Target, a DUF6429 domain-containing protein from Pseudomonadota (possibly a single domain of it): MGDPEIDVDLIDEAVLALMFLTLQREDRQLPIWRAWKSFDWAAMGRLHEKDLILDPVGKAKSVVITEEGRRRSEAAFYRLFACREESQATSEG

Starting binder, a 120-residue nanobody: EVQLVESGGGLVQPGGSLRLSCTTSTSLKNLFLIGWYRQAPGKQRELVASIFSDGERNYADSMKGRFTISRDNARNTVFLEMNNLTTEDTAVYYCNAVLLNPDNSLIQYWGQGTQVTVSS

Computed backbone of the complex, before any changes:
């Protein structure tokens, strides 16, 4: 009995989405963001190959995320984990 | 060691334009991020605009289409084109460059700043 085929791009998307939770500014004055990198190393390597994060190899607990990586991490997070939208009463007047 | 030289500041009337330049002592390709910050008297230094090595730009929300950052890799120069200036844009403008070390630590370099004064 064979195991199902795994879509690694979906894994990478989930990892990127979870990295959103740990986004922090490198410095309050700089537009540079880091996220924690304690995830599957193959996924981290693929995210680096996709230019969504910088090189994850090293002693630091975090990795620099690119601007595209940051935007996609936010988008992936809300797509995967946001609760069903409640109806909103909007008044357009 | 990276040296940054700003130029282009000066006195301008409201509604006017200025173009700031920052020339670096190294290839722009060696820099992770380069951009412009400003500091008005009594205020904290704030981001104006920056450009990453891959060409992606970042602007502070308050600059909303009035300011444009660009670069000339051949001349190792980054520009800030400022349009429709108001007195609230009066500040010292600083060039900032960020180098990424192989261990992913960051080194920042700052220019000495150039004064922009918007006065009627």
């Amino acid at each position: 009995m064979g195991d199902p085929e795994i879509d690694v791009d979906l894994i990478d998307e989930a990892v990127l989405a979870l990295m959103f939770l740990t986004l922090q500014r490198e410095d309050r004055q700089l537009p540079i963001w880091r996220a924690w990198k304690s995830f599957d190393w193959a996924a981290m390597g693929r995210l680096h190959e996709k230019d969504l994060i910088l090189d994850p190899v090293g002693k630091a607990k975090s990795v620099v995320i690119t601007e595209e990586g940051r935007r996609r991490s936010e988008a992936a997070f809300y797509r995967l984990f946001a609760c069903r939208e409640e109806s909103q009463a909007t008044s357009e007047g | 060691e990276v040296q940054l030289v700003e130029s282009g500041g000066g006195l301008v009337q409201p509604g006017g334009s200025l173009r700031l330049s920052c020339t670096t002592s190294t290839s722009l390709k060696n820099l992770f991020l380069i951009g412009w910050y400003r500091q008005a008297p009594g205020k904290q230094r704030e981001l104006v605009a920056s450009i990453f090595s891959d060409g992606e730009r970042n602007y502070a929300d308050s600059m909303k289409g009035r300011f444009t950052i660009s670069r000339d890799n051949a001349r190792n120069t980054v520009f800030l084109e400022m349009n429709n200036l108001t007195t609230e844009d009066t500040a010292v403008y600083y060039c900032n460059a960020v180098l990424l070390n192989p261990d992913n630590s960051l080194i920042q370099y700052w220019g000495q700043g150039t004064q922009v004064t918007v006065s009627s």

The site on the target is built mostly from loops. One stretch carries acidic E26 and D27, polar Q29 and the hydrophobic run L30, P31 and I32, while another carries L54, V57, G58, K59 and A60. Strand residues R34 and V64 and helix residue E67 complete the surface. Numbering is sequential along each chain and follows no antibody scheme.

All structures and binding effects described here are computed, and none is measured. The starting nanobody has no reliable placement on the target. It serves as the first lead, and each mutant is made from the current lead and compared with it.

F52H in CDR2 together with N96R in CDR3 has a negative predicted effect. The pair trades a hydrophobic ring for a smaller, polar one and adds a long, positively charged side chain. Neither the starting binder nor the mutant docks convincingly, so there are no contacts to explain the result, and both substitutions are dropped.

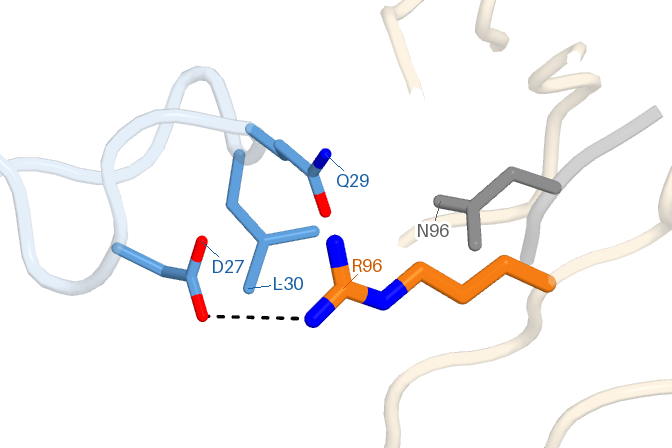
Binder N96R with target D27, Q29 and L30, showing the old side chain in gray, the new one in orange and target residues in blue. Only one of the repeated predictions is pictured each time, with dashes for its possible hydrogen bonds; the discussion ignores those that don't recur across predictions.

With L100Y and L106T, both in CDR3, predicted binding is weaker. One leucine becomes a larger aromatic residue and the other a small polar one. The binding mode remains unresolved, and the two effects cannot be separated. The starting sequence stays in the lead.

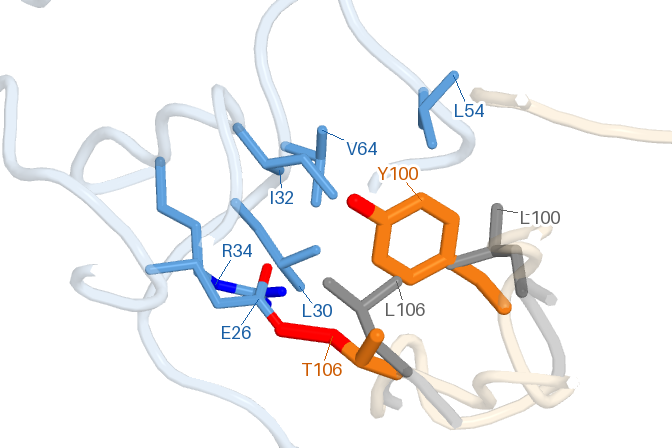
Binder L100Y and L106T with target E26, L30, I32, R34, L54 and V64.

L100I alone, in CDR3, gives a predicted gain. The nanobody now takes up a defined position, with its I100 packed against target L54 and V64. Isoleucine is the same size as leucine but branches closer to the backbone, which may fit this hydrophobic patch better or help set the shape of the loop. This mutant becomes the current lead.

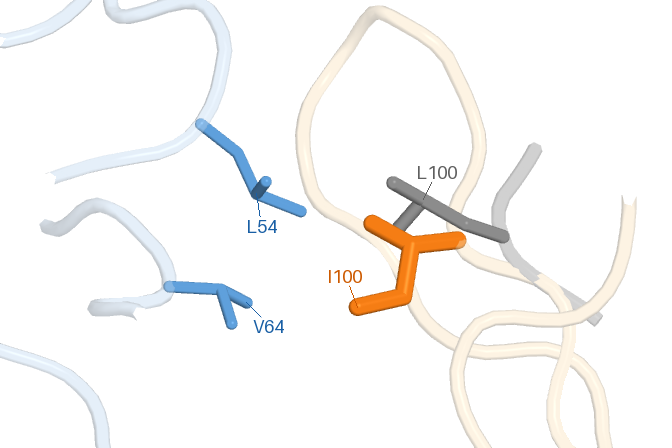
Binder L100I with target L54 and V64.

Q108Y, further along CDR3, gives a predicted loss. In the current lead, Q108 rests against target L30, whereas the tyrosine mutant cannot be placed reliably. A bulky ring may be hard to accommodate in this version of the interface, though no specific clash can be identified. The lead keeps Q108.

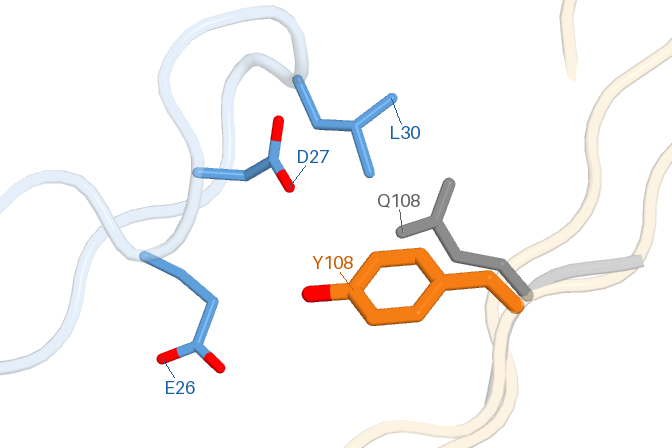
Binder Q108Y with target E26, D27 and L30.

S105Y in CDR3 leaves predicted binding about the same. The serine has no lasting contact, while the tyrosine packs against target A60. Binder D103 also gains packing on target K59 and a backbone-to-backbone hydrogen bond with A60. However, target V64 loses its packing with binder I100 and its hydrogen bond from binder N104. These changes plausibly cancel, and the substitution is not kept.

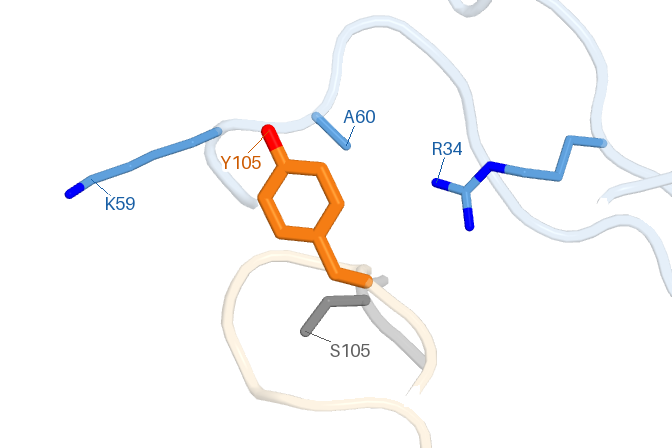
Binder S105Y with target R34, K59 and A60.

Combining F52T in CDR2 with N104Y in CDR3 makes predicted binding much weaker. In the current lead, F52 lies against target P31 and E67. Binder N104 hydrogen-bonds through its backbone to target R34, bonds to the backbones of target D55 and V64, and touches V63. The mutant has no well-defined binding mode and is discarded. Removing the ring at 52 or crowding the polar contacts at 104 could each be responsible.

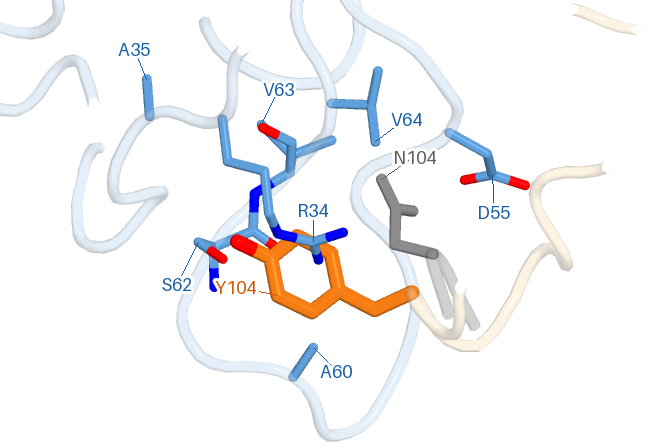
Binder N104Y, overlaid on the earlier design's pose, with target R34, A35, D55, A60, S62, V63 and V64.

L33P in CDR1, with D103P and N104G in CDR3, produces a large predicted loss. Beforehand, binder L33 packs against target P31 and I32, binder D103 grazes target A60, and binder N104 makes its hydrogen bonds. Afterward, the nanobody's placement is uncertain. Proline restricts the backbone and lacks an amide hydrogen, so it may distort either loop, but no single substitution can be blamed. The lead is unchanged.

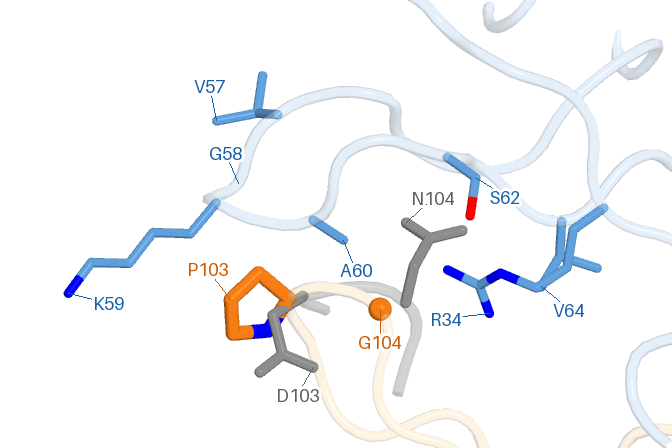
Binder N104G and D103P, overlaid on the earlier design's pose, with target R34, V57, G58, K59, A60, S62 and V64.

For F52Y and N58G in CDR2 plus I100K in CDR3, the predicted effect is strongly negative. The current lead has F52 on target P31 and E67, N58 just reaching target P31, and I100 on target L54 and V64. The mutant no longer docks convincingly and is set aside. A charged lysine facing the hydrophobic patch is a likely cause, although the added hydroxyl and the flexible glycine may contribute.

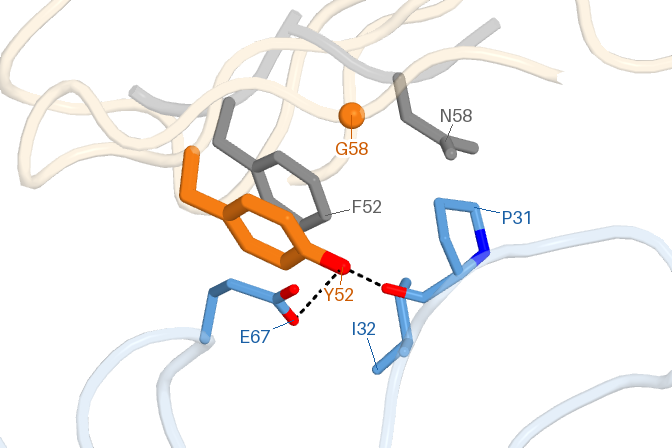
Binder F52Y and N58G with target P31, I32 and E67.

Pairing N58Y in CDR2 with Q108Y in CDR3 makes predicted binding stronger. Where asparagine only brushes target P31, binder Y58 packs against it, as aromatic rings often do with proline. Binder position 108 exchanges packing on target L30 for a hydrogen bond to target D27. Elsewhere, binder L33 shifts from target P31 to L30, and framework residue L47 replaces binder Y37 in packing and hydrogen bonding with target Q29.

Since Q108Y alone is a predicted loss, Y58 appears either to supply the gain or to let Y108 sit favorably. Both tyrosines pass into the current lead.

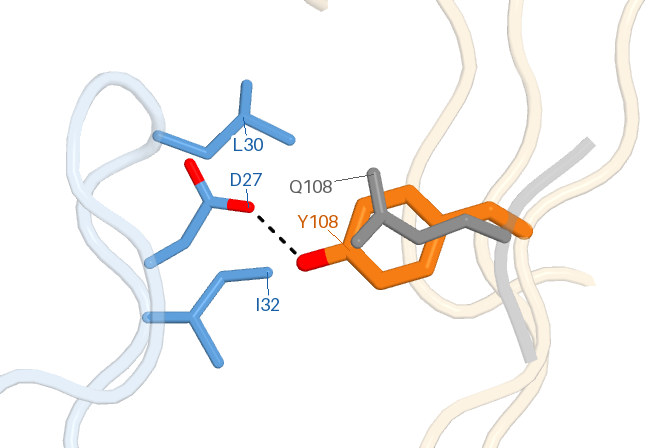
Binder Q108Y with target D27, L30 and I32.

S50R with the reversion Y58N, both in CDR2, brings a large predicted loss. Binder S50 lightly touches target L30, and there may be too little room there for arginine. The reversion also removes the ring from target P31 and recreates the N58 and Y108 combination that docks poorly. This mutant likewise finds no dependable position, so the lead keeps S50 and Y58.

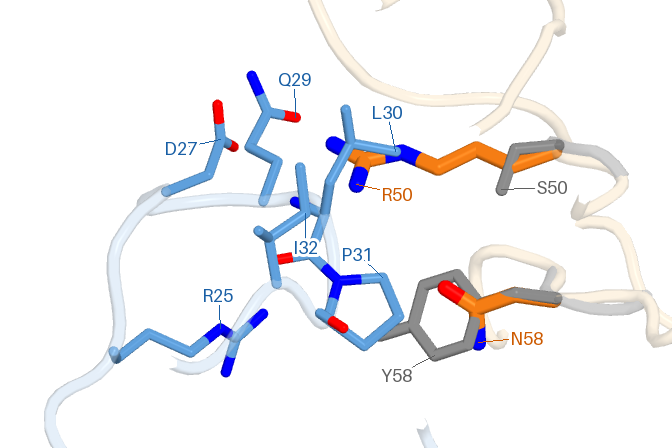
Binder Y58N and S50R, overlaid on the earlier design's pose, with target R25, D27, Q29, L30, P31 and I32.

L33V in CDR1, with S50G and E56R in CDR2, has a positive predicted effect. Binder E56 forms a salt bridge with target R71 but lies against the like-charged target E67. R56 keeps that packing and forms a salt bridge with E67 itself. Binder V33 holds target L30 while releasing I32, which binder F52 picks up, and G50 makes no lasting contact.

The price is the backbone hydrogen bond from binder R45 to target Q29, along with the contacts of binder N104 with target D55 and V63. The better charge match is an appealing explanation, but it is not tested alone. All three substitutions are carried forward.

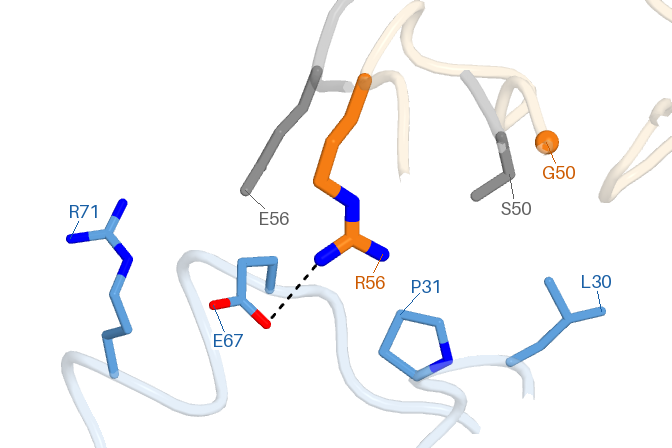
Binder E56R and S50G with target L30, P31, E67 and R71.

N104K in CDR3 is neutral for predicted binding. The lysine retains the backbone hydrogen bond to target R34 and adds a salt bridge with target D55. Binder R45 regains its bond to target Q29, and binder L106 meets target I32. The extra contacts bring no clear benefit, perhaps because ordering and desolvating a lysine offsets them. N104 stays in the lead.

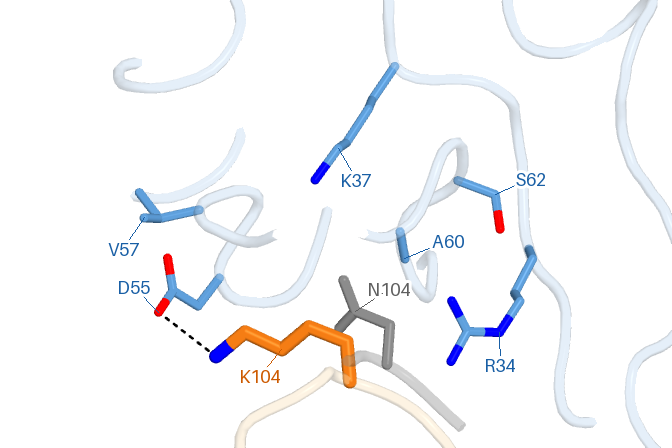
Binder N104K with target R34, K37, D55, V57, A60 and S62.

S105Y, made again in CDR3 of the current lead, yields a predicted gain and is kept. As before, the ring reaches target A60 where serine has no stable contact, and binder D103 gains packing on target K59 and a backbone-to-backbone bond with A60. Binder R45 also recovers its bond to target Q29. This time nothing is lost at target V64, which may be why a previously neutral substitution now helps.

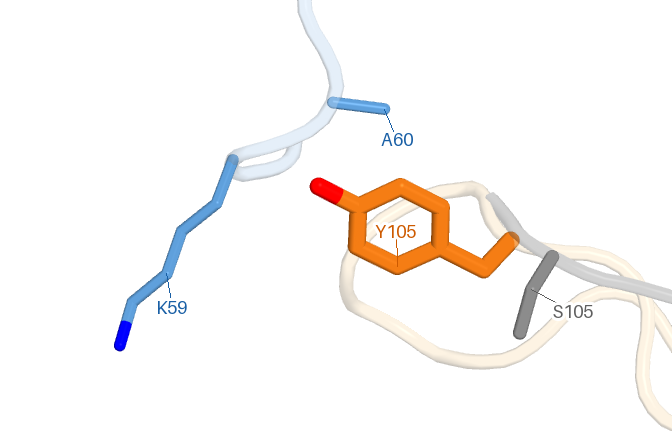
Binder S105Y with target K59 and A60.

With N104V in CDR3, predicted binding is weaker. The asparagine residue hydrogen-bonds to target R34 and to the backbone of target D55, whereas valine makes no persistent contact. Neighboring binder D103 also loses its backbone bond with target A60. Because main-chain bonds disappear too, the branched valine probably disfavors the shape this loop needs. It is not kept.

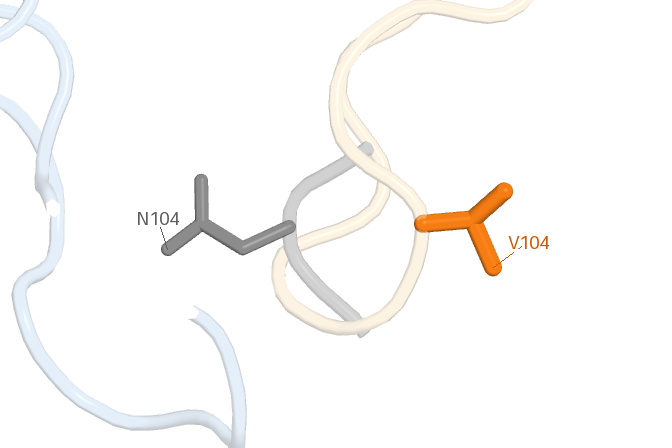
Binder N104V, with the old binder overlaid on the new pose and no target residue near enough to be drawn.

V33L in CDR1, with P102I and D103E in CDR3, leaves predicted binding much weaker. Binder residue 33 still packs against target L30, and residue 102 still skims target V57 and G58. Binder E103 keeps the packing on target K59 and the backbone bond with A60, but now bonds to the K59 backbone through its side chain. These small differences do not explain so large a loss, though removing proline may loosen the loop. The lead stands.

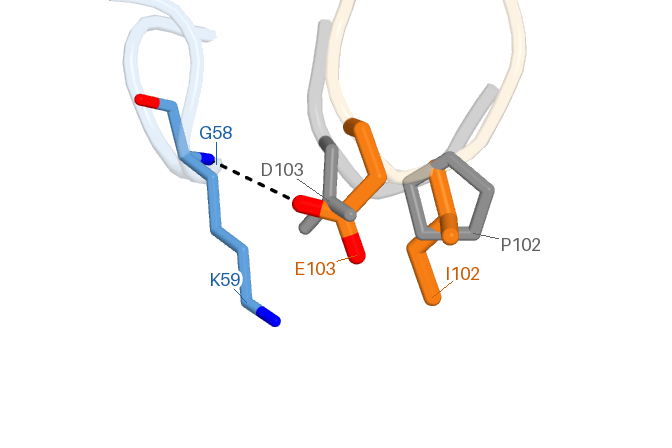
Binder D103E and P102I with target G58 and K59.

For Y58R in CDR2 with N104D in CDR3, the predicted effect is negative. Binder R58 still lies against target P31. Binder D104 keeps the backbone bond to target R34 and adds salt bridges with target R34 and K37 and packing on A60, but loses the bond to the target D55 backbone. Arginine may cover proline less well than a ring does, or burying aspartate may cost more than its salt bridges return. Neither substitution is kept.

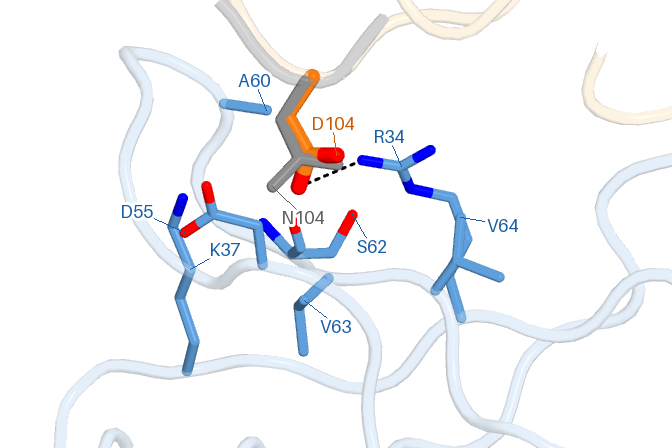
Binder N104D with target R34, K37, D55, A60, S62, V63 and V64.

G50S in CDR2 with N104G in CDR3 makes predicted binding stronger. The restored serine lightly touches target L30. Binder G104 gives up the bond to the target D55 backbone but preserves the one to target R34, which needs no side chain. The contacts alone do not account for the gain. Glycine may relieve strain in CDR3, or serine may steady CDR2. Both substitutions are kept.

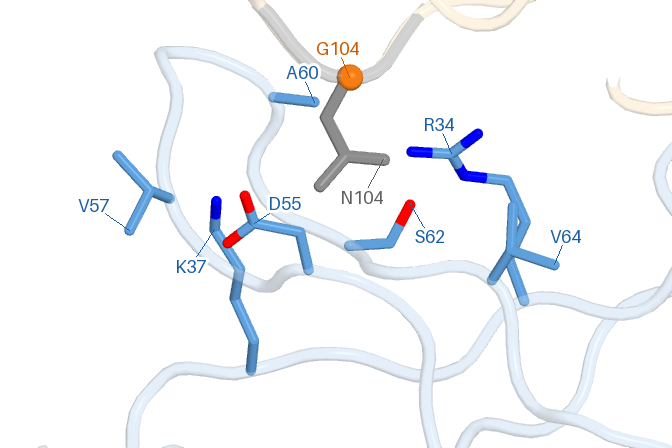
Binder N104G with target R34, K37, D55, V57, A60, S62 and V64.

That mutant is the best design overall, with far stronger predicted binding than the start and a confidently modelled interface. It carries L33V, E56R, N58Y, L100I, N104G, S105Y and Q108Y, with position 50 back at its original serine.

Final binder: EVQLVESGGGLVQPGGSLRLSCTTSTSLKNLFVIGWYRQAPGKQRELVASIFSDGRRYYADSMKGRFTISRDNARNTVFLEMNNLTTEDTAVYYCNAVLINPDGYLIYYWGQGTQVTVSS

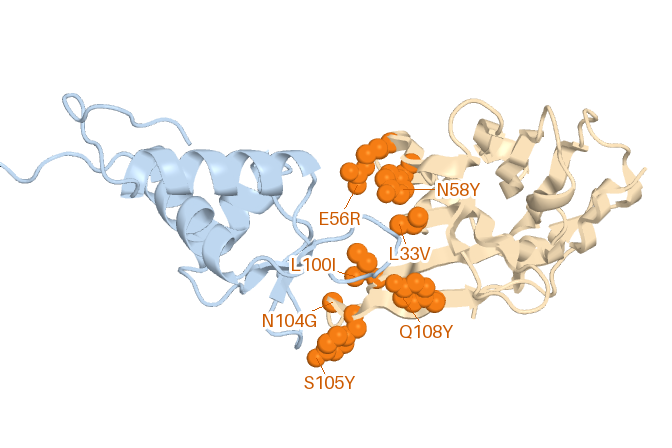
The whole final complex, with the target in pale blue, the binder in pale orange and side chains that differ from the start as orange spheres.

The predictions favor a binder that covers the target's hydrophobic surfaces with aliphatic and aromatic side chains. Binder V33, L47, F52, Y58 and L106 share the target's L30, P31 and I32, while binder F32 spans target I32, L54 and V64. Isoleucine at binder position 100, against target V64, and tyrosine at 105, against target A60, have the most direct support, since each gives a predicted gain as a single substitution. The tyrosine does so only once other substitutions are in place.

Around that packing, the favored design places arginine at 56 against target E67 and tyrosine at 108 within hydrogen-bonding reach of target D27, the latter only in company with Y58. Backbone hydrogen bonds join binder R45 and L47 to target Q29, binder D103 to target K59 and A60, and binder G104 to target R34. Position 104 seems to need a suitable backbone shape more than added side-chain contacts, as glycine, asparagine and lysine all serve.

The predictions argue against valine at binder position 104. Less certainly, because these changes come in combinations, they also argue against a charge at 100, a bulky residue at 50, losing the rings at 52 or 58, and adding or removing prolines in the contacting loops.